# Reading a nanobody interface with a PadR regulator

The target is a PadR family transcriptional regulator from Stappiaceae, possibly just one domain of the protein. The site spans a stretch of β-strand, its partner strand, and the neighbouring helix and loops. The binder is a nanobody, with binding loops CDR1, CDR2 and CDR3.

Target sequence: MKDGVASSDSIQVQLKKGALELCVLAMLSRKESYAYEISSALAEAVGIGESTIYPLMRRMQKEGLVKSRLVESSNGPSRKYYTLTHAGRQRLEQQTRDWRAFMTSVNHILGDSR

Starting nanobody: EVQLVESGGGLVQAGDSLRLSCTASGRTRSILAVAWFRQAPGKEREFVSVIDVVDGDTDYADSVRGRFSISADSAKNTVYLQMNSLKPEDTAVYYCAVSREFDYDTVPDPEEYDHWGQGTQVTVSS

In silico complex, binder last:
């Protein structure tokens, strides 16, 4: 039972990570953002923190899904600002369709008759 | 305005090492990407390496991967290119360039860089 709690936490993290790229793509499609803004929104919505979001952003940039620009601040250090690339928008469309199809299938199996 | 000064070039023998420096001054607060390019006589300028000076991410041209290493010292506003196992084919003028943007698809493209140094000559004899 004690090990099940630790195992359950790990599984919950894995499930959240499976949708996390999609969430970031969706947020950036609506508004270009600093990494801190993305991290804050996802911490609020799904409980995923900076330690996961910053490496994800770097990976997404290496995959060509986002690009970054350094923006000066008058009262602090400059910060990275992210936007979607064309490839990022295409990935968003593909992943949105796949996610919705998957969720429909899962809900059917779980017995949601609606 | 940004000023870039390269240094560390010279004449060496094949197999030797050199370390190039690129020091930035002026309006440096928006510099995100610092890249090295090189131009051999009669050839077009080619990408060598790039670093994201905020996150430390790097990339290299295939011709130098494993032999060259790029690094940054933000306290000195300086980026280094450590060049090991030098070959005569590495002979070129080496330029540093900076951009406020970082996009892995476009960092090899010289037209994506706003400011350039004057270059430093590296000559590798056989």
């Amino acid at each position: 039972m004690k090990d099940g709690v630790a195992s359950s936490d790990s599984i919950q993290v894995q499930l959240k990570k499976g949708a996390l790229e999609l969430c970031v793509l969706a947020m950036l499609s609506r508004k270009e953002s600093y990494a801190y803004e993305i991290s804050s929104a996802l911490a609020e919505a799904v409980g995923i923190g900076e330690s996961t979001i910053y490496p994800l952003m770097r990976r997404m940039q290496k995959e060509g899904l986002v690009k970054s620009r350094l923006v000066e601040s008058s009262n602090g250090p400059s910060r990275k600002y992210y936007t979607l690339t064309h490839a990022g928008r295409q990935r968003l469309e593909q992943q949105t369709r796949d996610w919705r199809a998957f969720m429909t299938s899962v809900n059917h199996i779980l017995g949601d008759s609606r | 305005e940004v000023q870039l000064v390269e240094s560390g070039g010279g004449l060496v023998q094949a197999g030797d090492s050199l370390r190039l420096s690129c020091t930035a001054s002026g309006r440096t607060r928006s510099i995100l990407a610092v890249a090295w390019f090189r131009q051999a006589p009669g050839k077009e300028r080619e990408f060598v390496s790039v670093i994201d000076v905020v996150d430390g991410d790097t990339d290299y041209a295939d011709s130098v991967r494993g032999r060259f290493s790029i690094s940054a010292d933000s306290a000195k506003n300086t980026v280094y290119l450590q060049m090991n196992s030098l070959k005569p084919e590495d002979t070129a003028v080496y330029y540093c360039a900076v951009s406020r943007e970082f996009d892995y698809d476009t960092v090899p493209d010289p037209e994506e860089y706003d400011h350039w140094g004057q270059g430093t000559q590296v000559t590798v004899s056989s």

All structures and binding effects here are inferred by computation, not observed in experiments. Residues are numbered sequentially along each chain, without an antibody numbering scheme. Every mutation is in the binder, and target residues are marked as such. Each step is made from the best design so far and compared with it, and only improvements are carried forward.

## The loops along the target's strands

Step 1. What do A33P in CDR1 and T106S in CDR3 do together?

Prediction: The pair ranks far worse, with no reliable bound arrangement. Neither original residue touches the target steadily, so lost contacts do not explain this. Proline may distort the backbone beside L32, which packs against target S68, R69, L70 and K80.

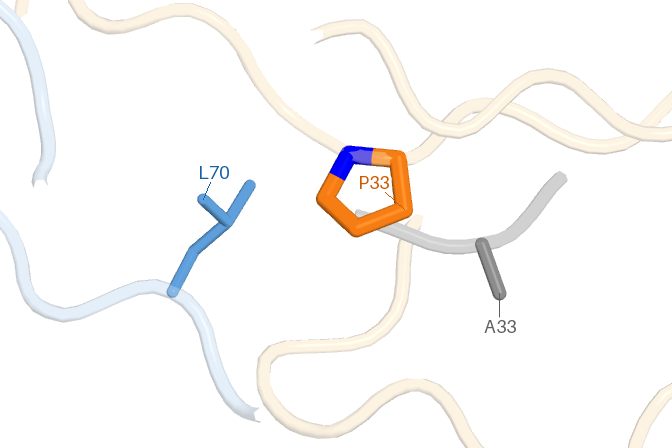
A33P near target L70, with the old side chain gray, the new one orange and target residues blue. Each close-up shows one of several predicted models, with close polar atoms joined by dashes; the text goes by what most predictions agree on, which may be fewer bonds.

Step 2. How does the design fare with D52N in CDR2 and R100D in CDR3?

Prediction: It is far inferior by the score and cannot be placed with confidence. D52 forms a salt bridge with target K80, which neutral asparagine cannot keep. R100 hydrogen-bonds backbone to backbone with target L70 and sits near the like charge of target R69. An acid there looks attractive, but any benefit is hidden in this pairing.

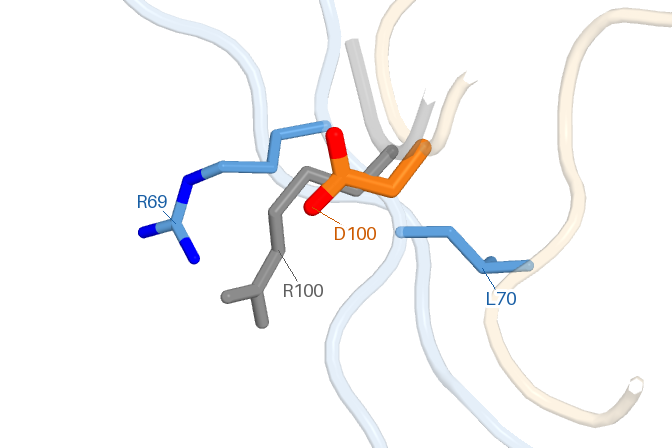
R100D beside target R69 and L70.

Step 3. What follows from R29K and I31Y in CDR1, with R100G?

Prediction: The combination is predicted to be deleterious. K29 keeps the backbone hydrogen bond to target S78, but loses arginine's packing on target E72 and its bonds to the backbone of target S73 and G76. Y31, like isoleucine, only grazes target L70, while G100 keeps its backbone bond there. F102 gains a backbone bond to target Q61, but S30, V54 and D55 each lose contact. Arginine's broader hydrogen-bonding head may matter at 29, though it is not tested alone.

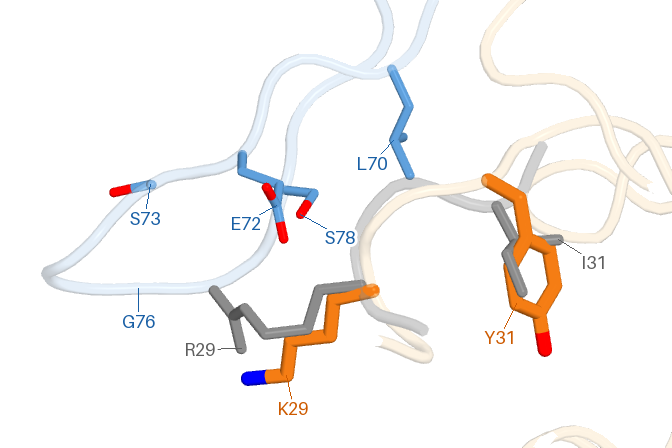
R29K and I31Y with target L70, E72, S73, G76 and S78.

Step 4. What is the effect of T106S with D109K, both in CDR3?

Prediction: This variant ranks far worse, and its placement is uncertain. Neither original residue has a steady target contact, leaving the result unexplained. T106S is shared with step 1, but the charge reversal could also disturb the loop.

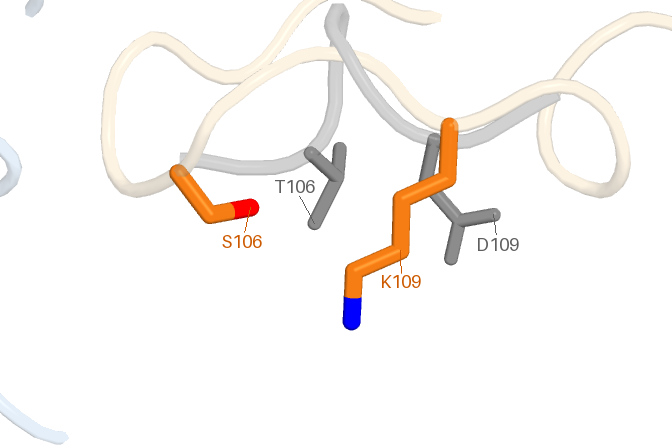
T106S and D109K overlaid on the earlier design's pose, with no target residue close enough to draw.

## The helix contact and CDR1

Step 5. What happens with D57W in CDR2?

Prediction: The mutation is predicted to be strongly deleterious, leaving no dependable pose. D57 forms a salt bridge with target R58 on the helix. Tryptophan removes the charge and adds bulk, so this basic patch probably prefers a small acid.

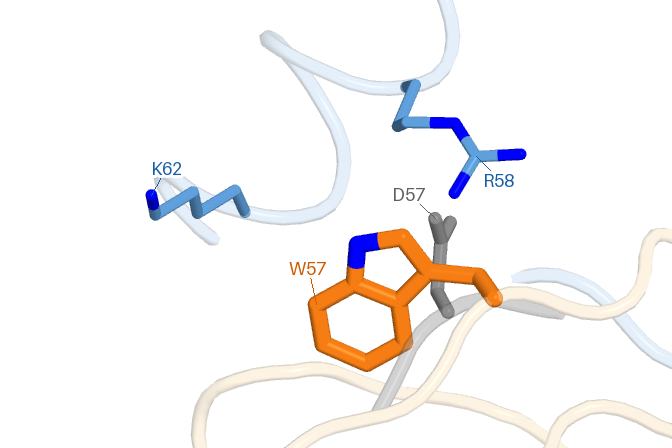
D57W near target R58 and K62.

Step 6. How does I31F in CDR1 compare?

Prediction: It is inferior by the score. Phenylalanine, like isoleucine, only brushes target L70, and neighbouring L32 stops packing against that residue. The ring seems to unsettle the loop without adding useful contact.

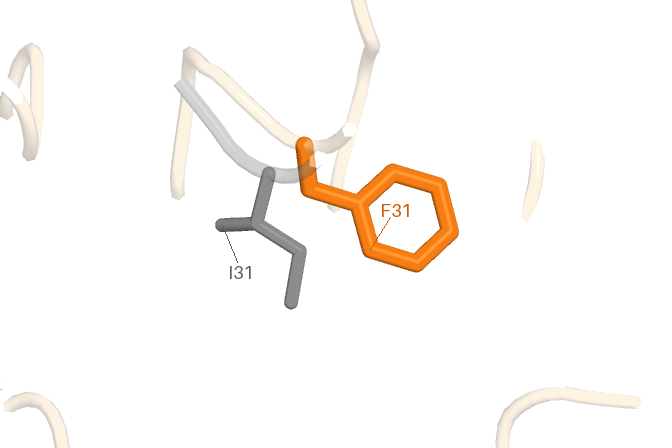
I31F, with no target residue close enough to draw.

Step 7. What do S30N and L32F in CDR1 do alongside Y104F in CDR3?

Prediction: Together they rank far worse, with no trustworthy complex. In the starting design, S30 rests on target E72, L32 lies across the strands, and Y104 packs against target Q61 and K62. These contacts all change at once, so the cause cannot be assigned.

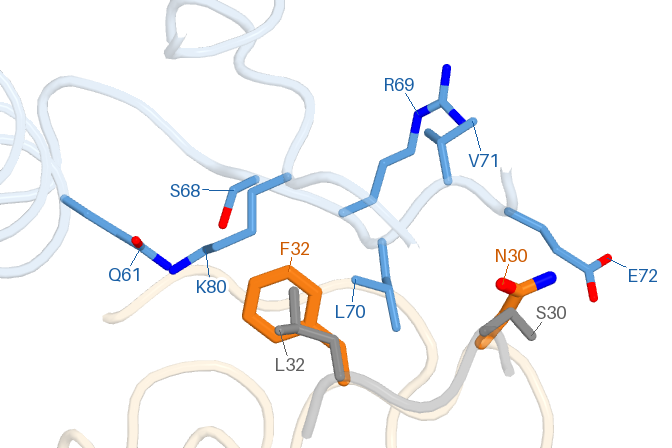
L32F and S30N with target Q61, S68 to E72, and K80.

## CDR3 and the neighbouring CDR2

Step 8. What does R100T do alone?

Prediction: It is predicted to be neutral and is not carried forward. Threonine keeps the backbone bond with target L70 and removes the like charge near target R69, while F102 gains packing on target Q61. This position appears to work mainly through its backbone.

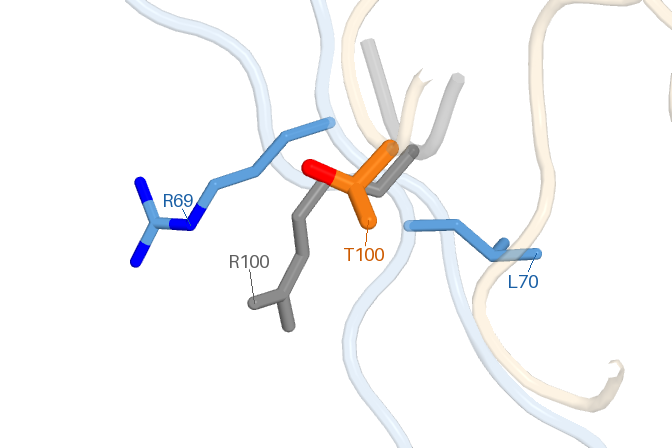
R100T beside target R69 and L70.

Step 9. How do D52T and F102L fare together?

Prediction: They are far inferior by the score, and no convincing pose emerges. Threonine cannot replace the salt bridge from D52 to target K80. F102 bonds to target S68 through its backbone, which leucine could in principle do too. Losing the acid, as in step 2, is a plausible cause, but losing the ring may also count.

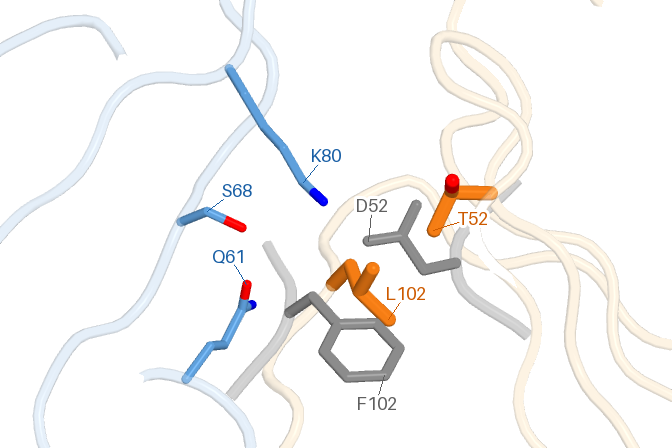
F102L and D52T with target Q61, S68 and K80.

Step 10. What comes of T58P in CDR2 with R100T and D105N in CDR3?

Prediction: The combination is predicted to be beneficial and becomes the best design so far. D105 has no steady contact, whereas N105 hydrogen-bonds to the backbone of target G64, a role that suits an amide. T100 keeps its backbone bond, and position 58 still makes no steady contact. D52 gains a hydrogen bond to target Q61, and D57 gains packing and a salt bridge with target K62, while S30 leaves target E72. Since R100T alone is neutral, the gain probably involves N105, P58 or both.

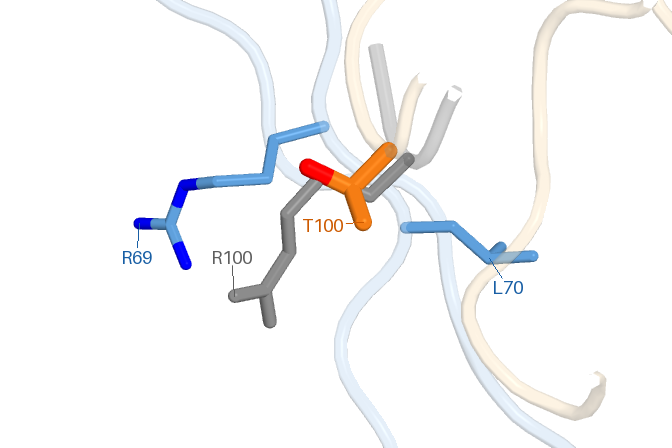
R100T with target R69 and L70.

Step 11. What is the effect of D55E in CDR2 with D103E in CDR3?

Prediction: The pair ranks far worse, with no secure placement. D55 packs on target R58 and forms a salt bridge with target K80, while D103 packs on target K67. Both mutations keep the charge, so added length at one or both positions may be responsible.

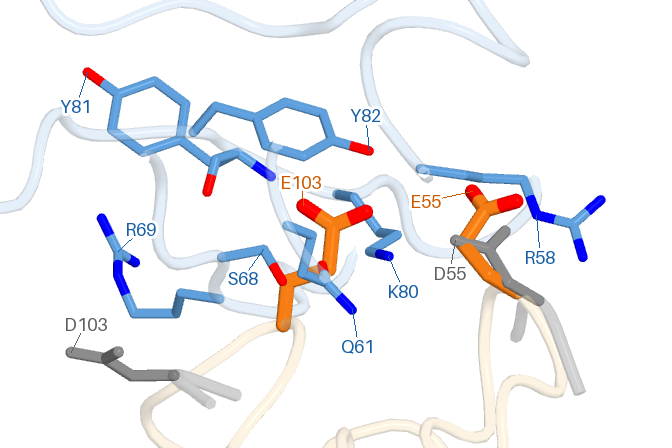
D103E and D55E overlaid on the earlier design's pose, near target residues including R58, Q61, S68, R69 and K80.

Step 12. What follows from D52S, D55N and T100K?

Prediction: The set is predicted to be strongly deleterious, and the pose becomes unreliable. It removes the acids that pair with target K80, including the carboxylate that bonds to target Q61. It also returns a positive charge to position 100. Arginine is tolerated there, so the lost acids are the likelier cause.

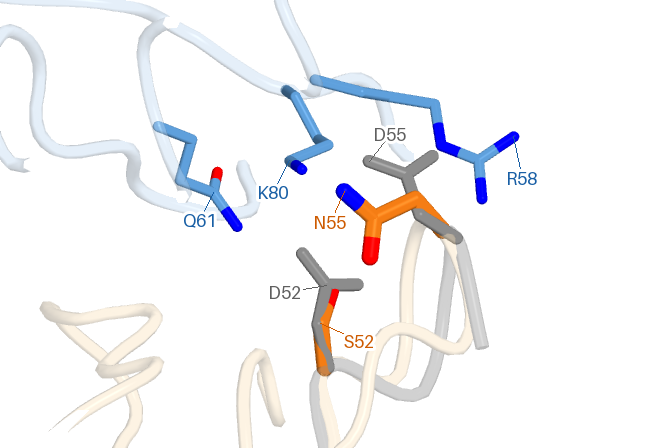
D55N and D52S overlaid on the earlier design's pose, with target R58, Q61 and K80.

Step 13. How does the design respond to L32V, V54D and F102W?

Prediction: It is far inferior by the score, without a credible bound model. Valine shortens the reach of L32 across the strands. Aspartate puts a charge where V54 packs against target L70 and K80, and tryptophan enlarges the ring against target Q61. Any of these could spoil the fit.

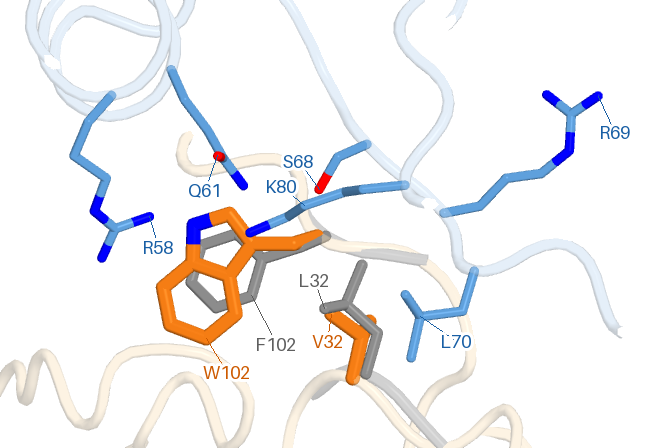
F102W and L32V with target R58, Q61, S68, R69, L70 and K80.

Step 14. What does F102Y do alone?

Prediction: It ranks better and joins the best design so far. Tyrosine retains the packing on target Q61 and the backbone bond with target S68. E101 gains a salt bridge to target K67, and Y104 shifts from target Q61 to target G64. The hydroxyl shows no bond of its own, so the benefit may come from resettling CDR3.

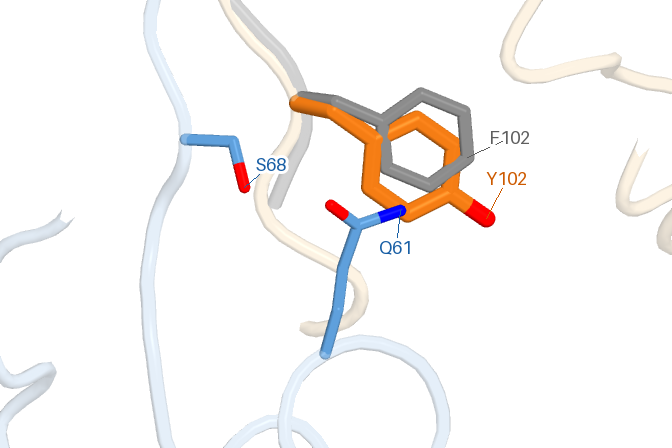
F102Y with target Q61 and S68.

## Around target R58 and K80

Step 15. What do D55E and P108S in CDR3 do together?

Prediction: The pair is superior by the score and is carried forward. E55 keeps aspartate's packing on target R58 and salt bridge to target K80, and adds a salt bridge and a backbone hydrogen bond to target R58. Position 108 makes no steady contact before or after, and Y104 loses its packing on target K62. Glutamate's reach plausibly helps, though P108S may contribute. Suspicion for step 11 now falls on D103E, although the backgrounds differ.

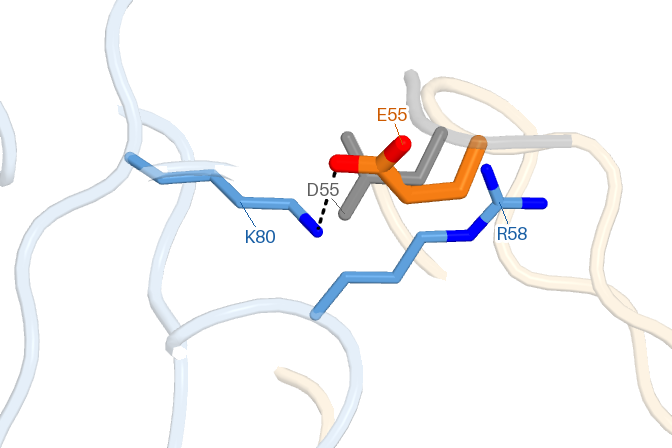
D55E with target R58 and K80.

Step 16. What happens with E55Q and Y104M?

Prediction: They rank far worse, and the complex is no longer confidently modelled. Glutamine has glutamate's length but cannot form its salt bridges to target R58 and K80. Methionine replaces the ring lying against target G64. Either loss could be responsible.

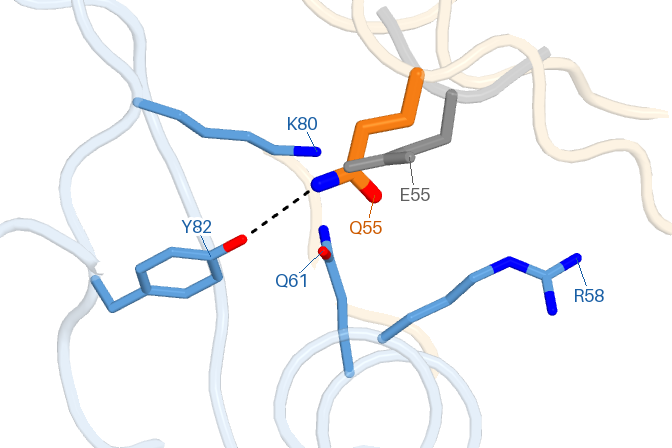
E55Q with target R58, Q61, K80 and Y82.

Step 17. How does L32F fare alone?

Prediction: It is predicted to be deleterious. Phenylalanine keeps leucine's strand contacts and also reaches target Q61, but D52 loses its salt bridge to target K80. The larger ring seems to gain packing at the expense of a more valuable charge pair.

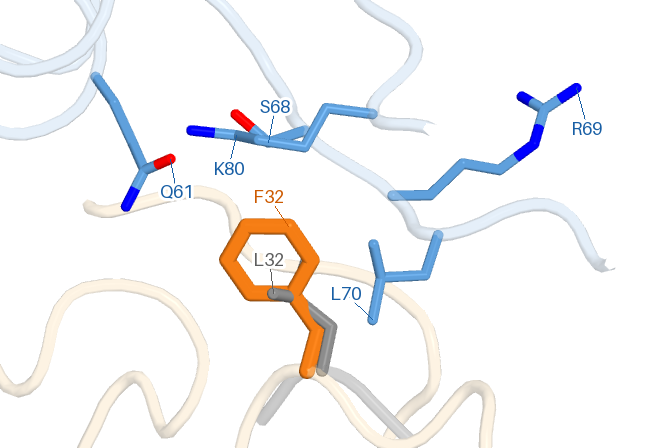
L32F with target Q61, S68, R69, L70 and K80.

## What this target wants

The best design overall comes from step 15 and carries D55E, T58P, R100T, F102Y, D105N and P108S. It ranks far better than the start, with a confidently predicted interface.

Final nanobody: EVQLVESGGGLVQAGDSLRLSCTASGRTRSILAVAWFRQAPGKEREFVSVIDVVEGDPDYADSVRGRFSISADSAKNTVYLQMNSLKPEDTAVYYCAVSTEYDYNTVSDPEEYDHWGQGTQVTVSS

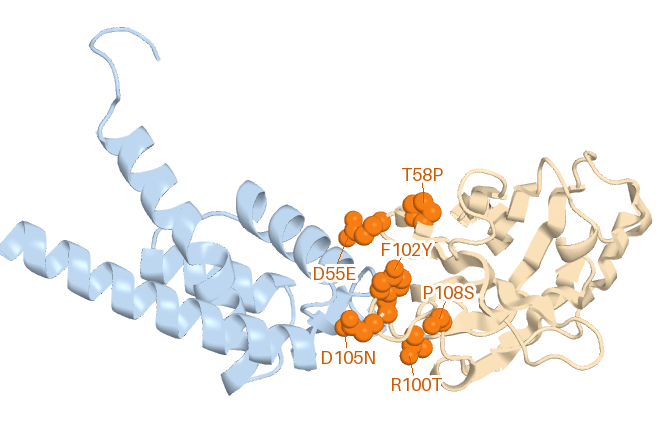
The final complex, with the target pale blue, the binder pale orange and side chains that differ from the start as orange spheres.

The predictions favor an acidic CDR2 facing target R58 and K80, with aspartate at 52 and 57 and glutamate at 55. Beside these acids, they favor modest hydrophobic side chains, L32 and V54, against target L70 and K80. In CDR1, R27 and R29 pair with target E72.

In CDR3, the favored design bonds to the target's strand through the backbone at 100 and 102, with tyrosine preferred to phenylalanine at 102. E101 and D103 meet target K67, while the ring of Y104 and the amide of N105 meet target G64.

The predictions argue against aromatic bulk at 31, 32 or 57. They also argue against removing the CDR2 acids: every variant that does so ranks far worse, although only D57W is tested alone.